# Fitting a nanobody to a helix-and-loop surface of cytidylate kinase

A surface that mixes nonpolar side chains, exposed backbone and charged groups poses a chemical problem: a binder must cover the greasy parts without leaving polar groups stranded. The target here, an archaeal cytidylate kinase, offered such a surface to a nanobody. All structures and rankings were computed, and none was measured.

Target sequence: MIICLSGLPGSNTANISKLLALQLGIKYLSKEALLRKIAKLNKKTLQETEQEVASEEFVEKLRKLLLSEAKNDHVIIDWPLACWAMSEAELRVFLYSAPKQRAEKIIKKEKIPLSDAKRKIDEEEQKLRQNMLKLLGVNIYDVKNFDLAINVDKVGMEGAASVIIRYLKNVKMR

Starting nanobody: QVQLQESGGGLVQPGGSLRLSCAASGTTSSLPNAGWYRQAPGKERELVASIILGGIIKYAESVEGRFTISRDNVKNTLYLQMNSLKPEDTAMYYCRDLQTDSWGQGTQVTVSS

Computed backbone of the complex, before any changes:
Amino acid sequence: MIICLSGLPGSNTANISKLLALQLGIKYLSKEALLRKIAKLNKKTLQETEQEVASEEFVEKLRKLLLSEAKNDHVIIDWPLACWAMSEAELRVFLYSAPKQRAEKIIKKEKIPLSDAKRKIDEEEQKLRQNMLKLLGVNIYDVKNFDLAINVDKVGMEGAASVIIRYLKNVKMR
Amino acid sequence: QVQLQESGGGLVQPGGSLRLSCAASGTTSSLPNAGWYRQAPGKERELVASIILGGIIKYAESVEGRFTISRDNVKNTLYLQMNSLKPEDTAMYYCRDLQTDSWGQGTQVTVSS
């Protein structure tokens, strides 16, 4: 079973994904963990692998890895690219947080000035959009790609995990 | 350390039924995340059914509607009720504790006319 969570930078997707993994007792695979696995399989450095992320070849390697990881196991993934790529996932969730809330979380987490937090948000969003638009002409944050959207500012981390678990109980097996 | 022991396998005719049991021992008593797996000769081990925290149950498509996973927390036992058995269900069946990644030794199920 594959569960994918996505959100814009500062949406607390990693912490919500870890909480969900703990509550379900299943594996959490971060972007960094997936990049390291792909780098090892292809005998490349992490830096070389990160440079390839925008390619169709990389997307196919990522899909193959995730299908292999979930063949006899259950996984939660919090990477927007992976969430878009995995139409086979049992659940794809978009975690919405307002721009002000996202900036505040980045400032607190990284202990950087407001201007740096805003720049970091803009750079990460632009990089993801540009790479996918250049390669496939797609928006990885398109609402059509998700089964569920949750306003995390309204429900918090515990509420988001609770809603996802309730939704999973009603998802048909594939 | 969790120890798992499967039982209830055997030879059965097509359309028959079997109930597999997996007894857990070695403490913590809980199989909150557990599953049944099978491996046919020359094939890879595959998930048959799992039960995880939050009351989520997943079946392989090939067994859905025919097999039922259940758990008795008092007896610390995981069950697999297998109905309408087919020759393609012939395999060694394994119990797994997903929390500790512990496996039993397996029980053979053979479906043959």

Residues are numbered sequentially along each chain, without an antibody numbering scheme. Mutations always refer to the nanobody. Each mutant was built from and compared with the parent sequence, the best design up to that point.

## The binding loops and their margins

The first mutation, Leu98Lys, replaced a CDR3 leucine that grazed target Asp73 and His74. The mutant ranked far lower and had no reliable binding mode. A nearby aspartate might have welcomed lysine, but nanobody Arg96 already paired with it, so a second positive charge may have been unwelcome.

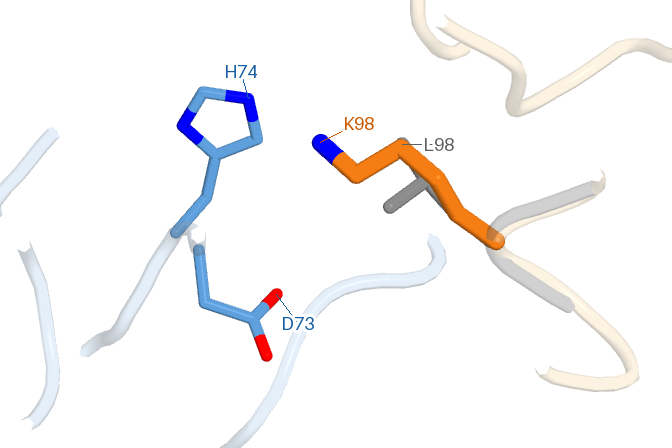
Leu98Lys near Asp73 and His74, with the old side chain gray, the new one orange and target residues blue. These views use one predicted model apiece and draw its polar contacts as dashes; the discussion ignores those that don't recur across predictions.

Ser30Asn altered a CDR1 residue with no steady target contact. The ranking was essentially unchanged, and the parent was kept. Asparagine found no partner either, which probably explained the indifference.

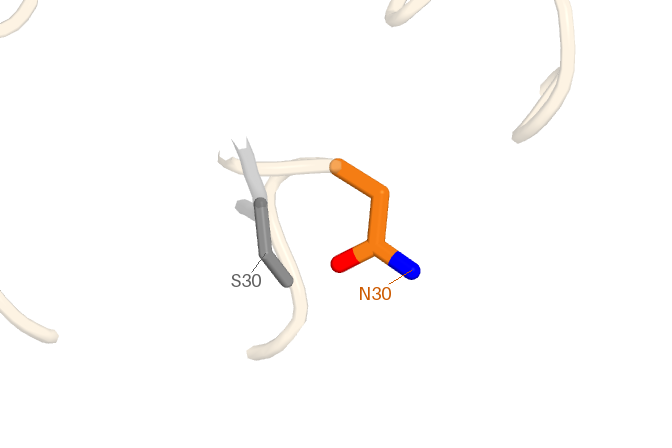
Ser30Asn, with no target residue close enough to draw.

Ile52Arg, Ile57Leu, Tyr59Leu and Leu98Pro came together. Ile52 had rested against target Ile26, Leu98 was peripheral, and the other two made no lasting contact. This mutant fell far below the parent and could not be placed reliably. A charge against a nonpolar neighbor or a proline constraining CDR3 could have been responsible.

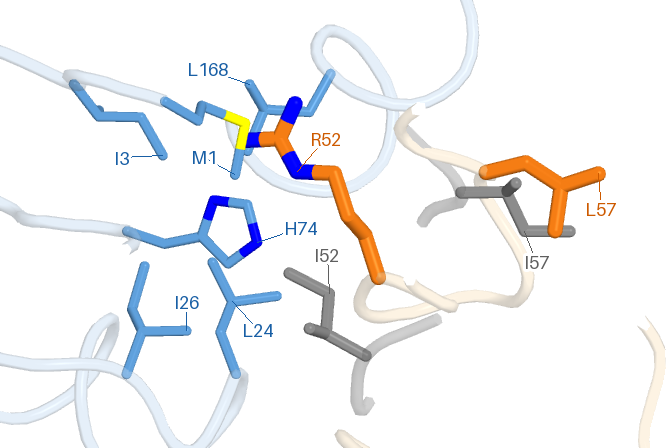
Ile52Arg and Ile57Leu near target Leu24, Ile26 and His74.

## CDR2 and the surface around target His74

Ser50Thr added a methyl group to a CDR2 residue that hydrogen-bonded to target His74. It ranked higher and became the parent sequence. Threonine kept the bond and also pressed against the histidine, while framework Leu47 gained contact with target Asn72. The methyl probably filled space without costing a polar interaction.

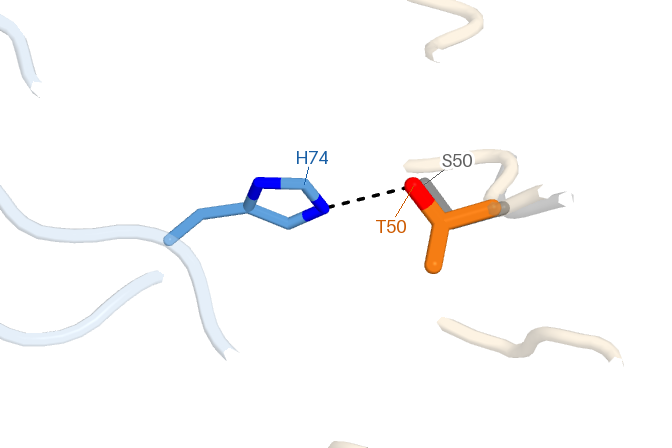
Ser50Thr beside target His74.

The next mutant combined Ser29Ala, Ile56Val, Lys58Tyr and Gln99Leu. Ser29 had no steady partner, Ile56 lay on target Leu168 and Lys169, and Gln99 brushed target Gly25. Lys58 touched target His74 and formed a salt bridge with Glu90, but sat close to the target's Lys172.

The ranking rose, and all four mutations were carried forward. Tyr58 lay against target Met1, His74, Glu90 and Lys172 and hydrogen-bonded to Glu90. Val56 met target Leu24 and Leu168, while positions 29 and 99 stayed marginal. Trading charge repulsion for a broad ring plausibly outweighed the loss of two backbone hydrogen bonds to target Asn72, though no mutation was isolated.

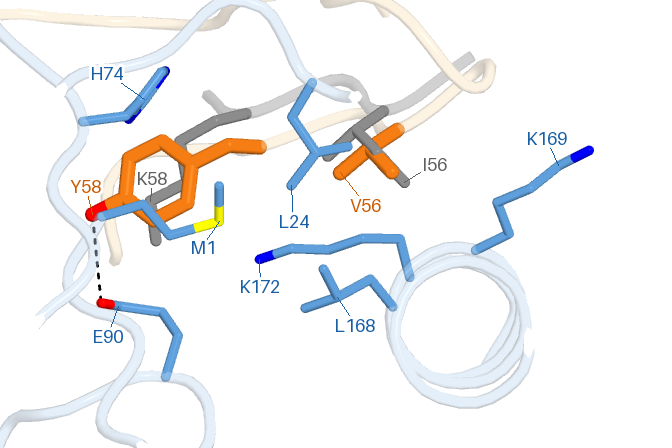
Lys58Tyr and Ile56Val with target Met1, Leu24, His74, Glu90, Leu168 and Lys172.

Ile52Gln, Gly54Glu, Tyr58His and Leu98His followed. Ile52 now touched target Leu24, Ile26 and His74, Tyr58 held its broad contact, and Gly54 and Leu98 skimmed the surface. The mutant ranked far lower, with no dependable arrangement of the chains. Adding so much polarity may have undermined the nonpolar packing.

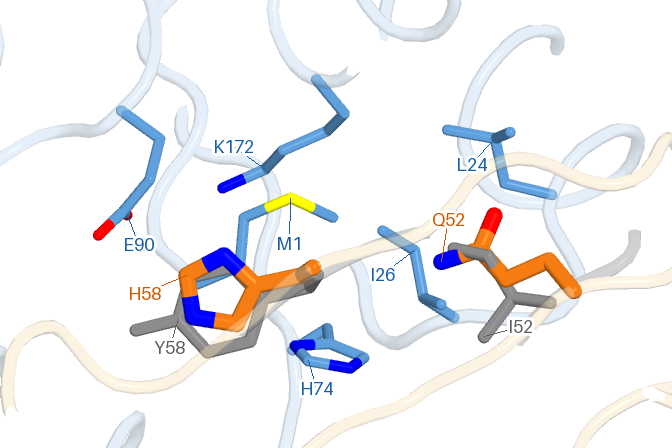
Ile52Gln and Tyr58His near target Ile26, His74 and Glu90.

Thr50His, Leu53Ala, Tyr58Trp and Leu98Ala changed three neighbors of target His74, along with Leu53, which leaned on target Leu24. The result ranked below the parent. His50 still bonded to target His74, and Ala53 made a backbone hydrogen bond with target Leu24. However, Trp58 lost target Glu90, Ala98 lost contact, and Arg96 lost its bonds to target Asn72 and Asp73. The missing polar interactions offered a likely explanation.

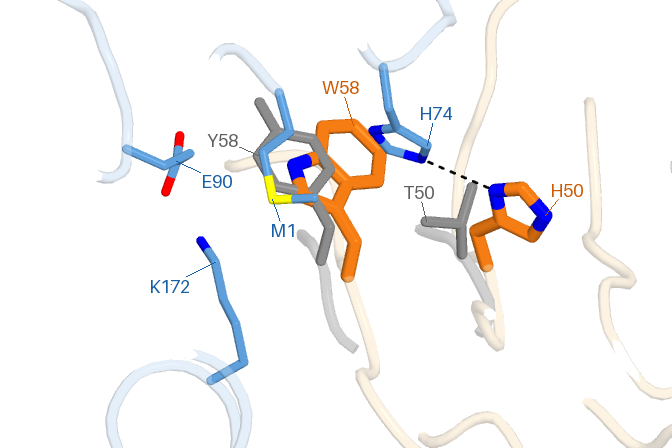
Tyr58Trp and Thr50His with target Met1, His74, Glu90 and Lys172.

Ile52Leu alone moved the branch point of the side chain touching target Leu24, Ile26 and His74. It ranked about level, so the parent stood. Leucine gave up Leu24, while nanobody Leu47 and Gly54 gained backbone hydrogen bonds to target Asn72 and Lys169, respectively. These changes may have cancelled out.

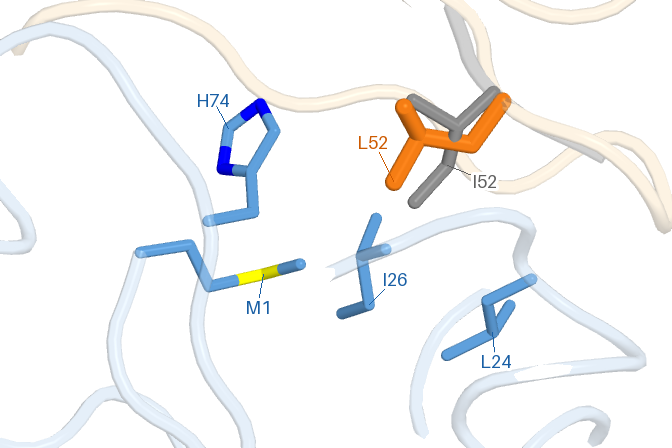
Ile52Leu among target Met1, Leu24, Ile26 and His74.

Ile52Leu then returned with Pro32Asn, Gly55Ser and Thr100Ser. Of these additional positions, only Gly55 approached the target, lightly, at Lys169. This mutant ranked higher and became the parent sequence.

The nanobody shifted. Leu52 now rested only on target His74, while the other new residues made little or no contact. Framework Tyr37 moved its hydrogen bond from target Asn72 to Asp73, Glu44 bonded to target Asn72, and Asn33 lost its bonds to the backbone of target Leu24 and Gly25. The gain probably arose from this reseating, which could not be assigned to one mutation.

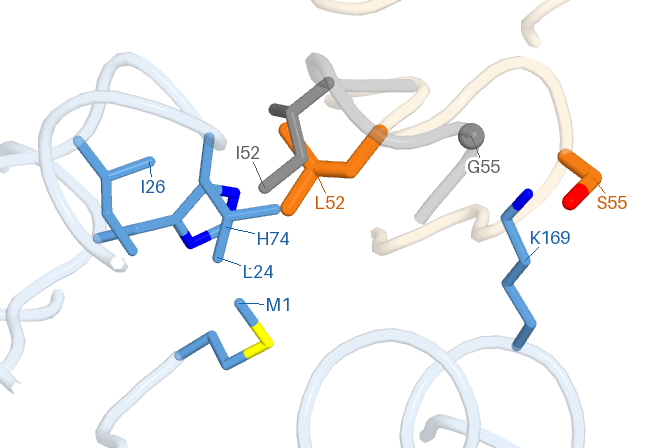
Ile52Leu and Gly55Ser with target Leu24, Ile26, His74 and Lys169.

## The helix end at target Leu24 and the adjoining loops

Asn33Ile replaced a CDR1 residue that now only grazed target Gln23 and Leu24. The ranking dropped sharply, and no credible binding mode emerged. Such slight contacts did not explain the loss; asparagine may have supported the loop's shape.

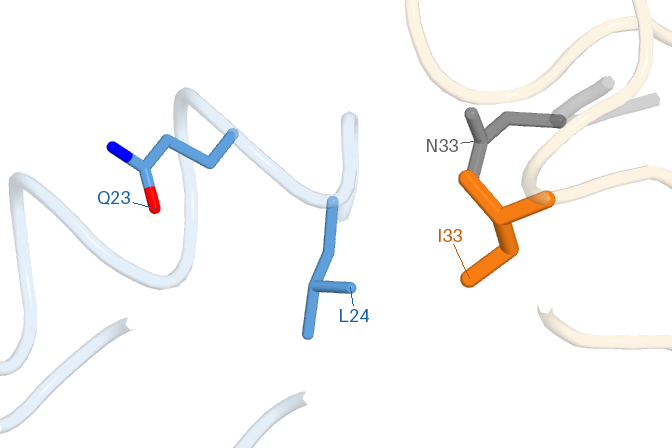
Asn33Ile beside target Gln23 and Leu24.

Asn33Met was combined with Leu52Val, Tyr58Arg and Leu99Ile. Besides the peripheral Asn33, these changed Leu52 on target His74, Tyr58 on target Met1, His74 and Glu90, and Leu99, now on target Leu24. The mutant ranked far lower, its placement uncertain. Losing Asn33 might have sufficed, but three packing residues had also changed.

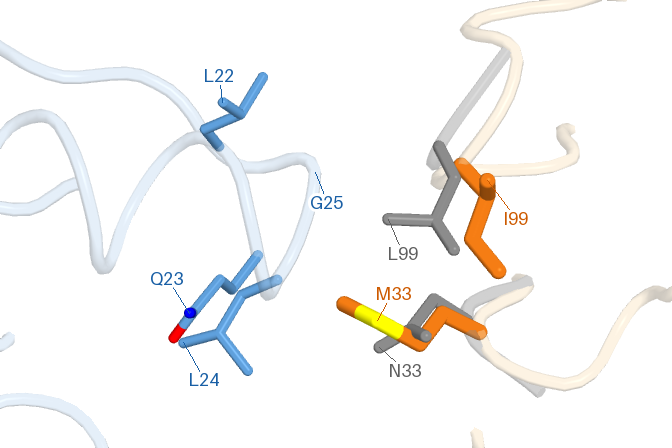
Leu99Ile and Asn33Met near target Leu22, Gln23, Leu24 and Gly25.

Leu52Ile restored the original residue where leucine touched target His74. It ranked lower. Isoleucine only skimmed target Leu24, Ile26 and His74. Since the two isomers had been interchangeable earlier, the preference for leucine apparently depended on the shifted binding mode.

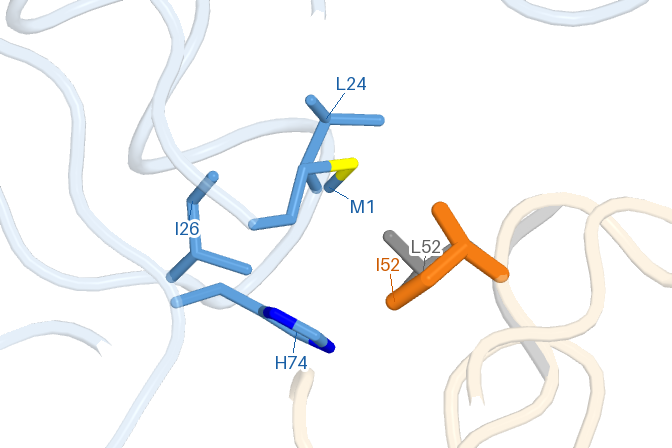
Leu52Ile among target Met1, Leu24, Ile26 and His74.

Leu52Tyr, Leu53Gln, Leu98Val and Leu99Tyr replaced four leucines. Leu52 had touched target His74; Leu53, target Leu24, Ile165 and Lys169; Leu98, target Gly25; and Leu99, target Leu24. The mutant finished far behind, without a trustworthy complex. Bulky rings and a polar amide may have fitted poorly on this surface.

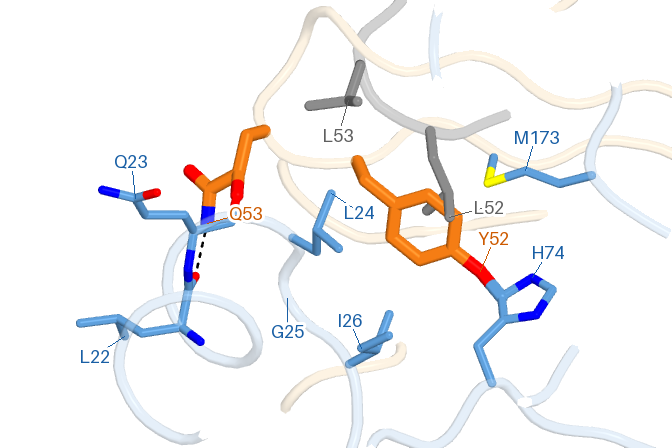
Leu52Tyr and Leu53Gln near target Leu24, Ile26 and His74.

Next came Ile57Leu, Tyr58Phe, Leu98Phe and Leu99His. Ile57 had brushed target Met173, Tyr58 had reached target Glu90, and the leucines had covered target Gly25 and Leu24. A much lower ranking followed. Leu57 remained marginal, Phe58 kept target Met1 and His74 but lost Glu90, and both CDR3 replacements made only glancing contact. Tyr37 also left target Asp73 for Asn72. Several losses probably added up, so the missing tyrosine hydroxyl could not be blamed alone.

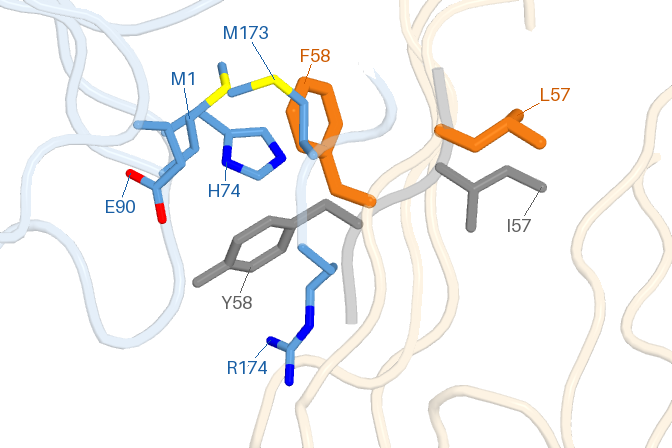
Tyr58Phe and Ile57Leu with target Met1, His74, Glu90 and Met173.

Asn33His, Leu52Glu, Leu53Arg and Ser55Leu altered two lightly touching residues and the leucines against target His74 and Leu24. This mutant ranked far below the parent, and its position was unresolved. Charges at nonpolar contacts were a plausible cause, as was the loss of Asn33.

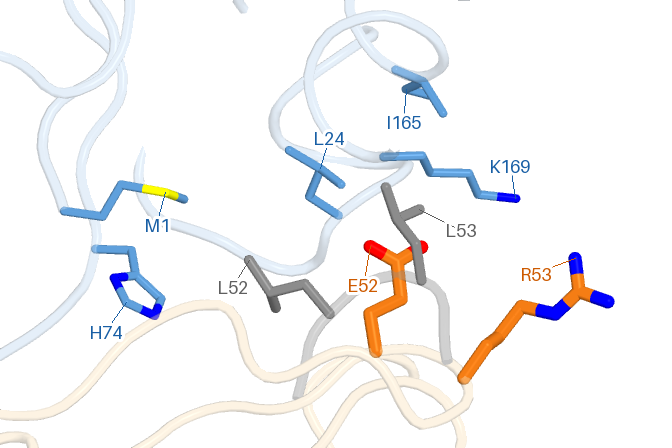
Leu53Arg and Leu52Glu near target Leu24, His74, Ile165 and Lys169.

Leu98Phe alone enlarged the residue lying on target Gly25. The mutant ranked lower. The ring kept Gly25 and reached target His74, and nanobody Glu64 gained a salt bridge with target Arg174. Yet Tyr37 no longer pressed against target Asp73, nor Leu99 against target Leu24, suggesting that the added bulk displaced more useful contacts.

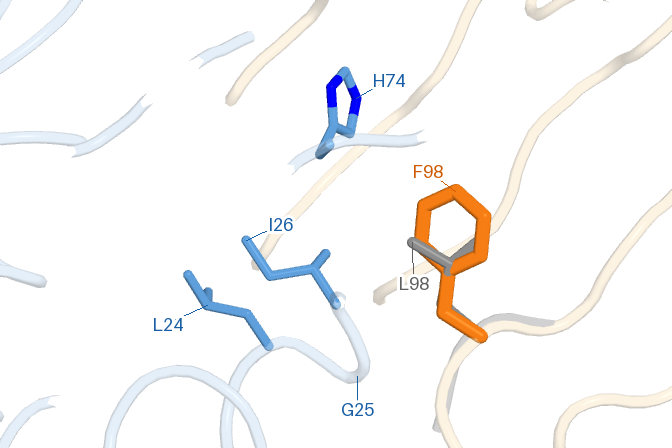
Leu98Phe with target Leu24, Gly25, Ile26 and His74.

Leu53Arg, Ser55Arg, Ile57Met and Arg96Gln changed the leucine spanning target Leu24, Ile165 and Lys169, two marginal residues, and the salt-bridge partner of target Asp73. The ranking fell steeply, with no convincing complex. Placing arginines near target Lys169 while removing the salt bridge probably made a poor electrostatic match.

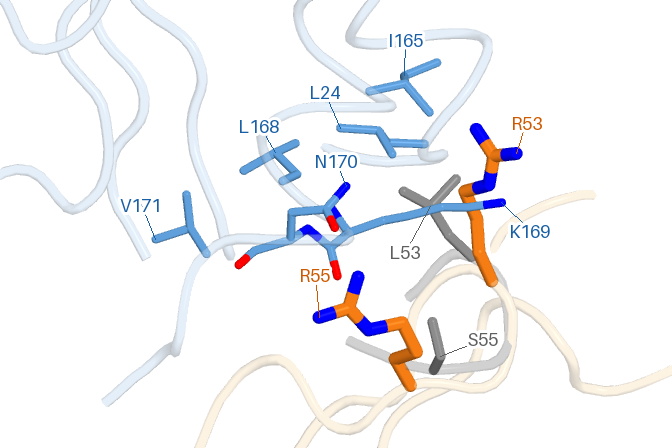
Leu53Arg and Ser55Arg near target Leu24, Ile165, Leu168 and Lys169.

## The whole interface

The best design was the mutant that introduced Pro32Asn, Ile52Leu, Gly55Ser and Thr100Ser, inheriting Ser29Ala, Ser50Thr, Ile56Val, Lys58Tyr and Gln99Leu. It ranked far higher than the starting nanobody, although its predicted interface was only moderately confident.

Final nanobody: QVQLQESGGGLVQPGGSLRLSCAASGTTASLNNAGWYRQAPGKERELVATILLGSVIYYAESVEGRFTISRDNVKNTLYLQMNSLKPEDTAMYYCRDLLSDSWGQGTQVTVSS

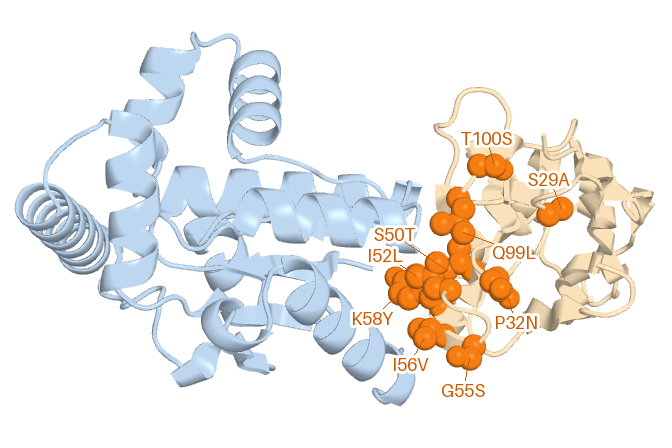
The final complex, with the target pale blue, the nanobody pale orange and side chains that differ from the start as orange spheres.

The predictions favored surrounding target His74 with a small hydrogen-bonding threonine at nanobody position 50, leucine at 52, and tyrosine at 58, which also reached target Met1 and Glu90. They favored aliphatic side chains on the neighboring surface: Leu53 and Leu99 on target Leu24, Leu98 on target Gly25, and Val56 on target Lys169 and Met173. Polar partners suited target Asn72 and Asp73, with Glu44 bonding to the former and Tyr37 and Arg96 to the latter.

The predictions disfavored lysine or phenylalanine at 98, isoleucine at 52 in the final arrangement, and every mutant that replaced Asn33, despite its slight contact. Charges at 52 or 53 and removal of Arg96 also appeared best avoided, though those were tried only alongside other mutations.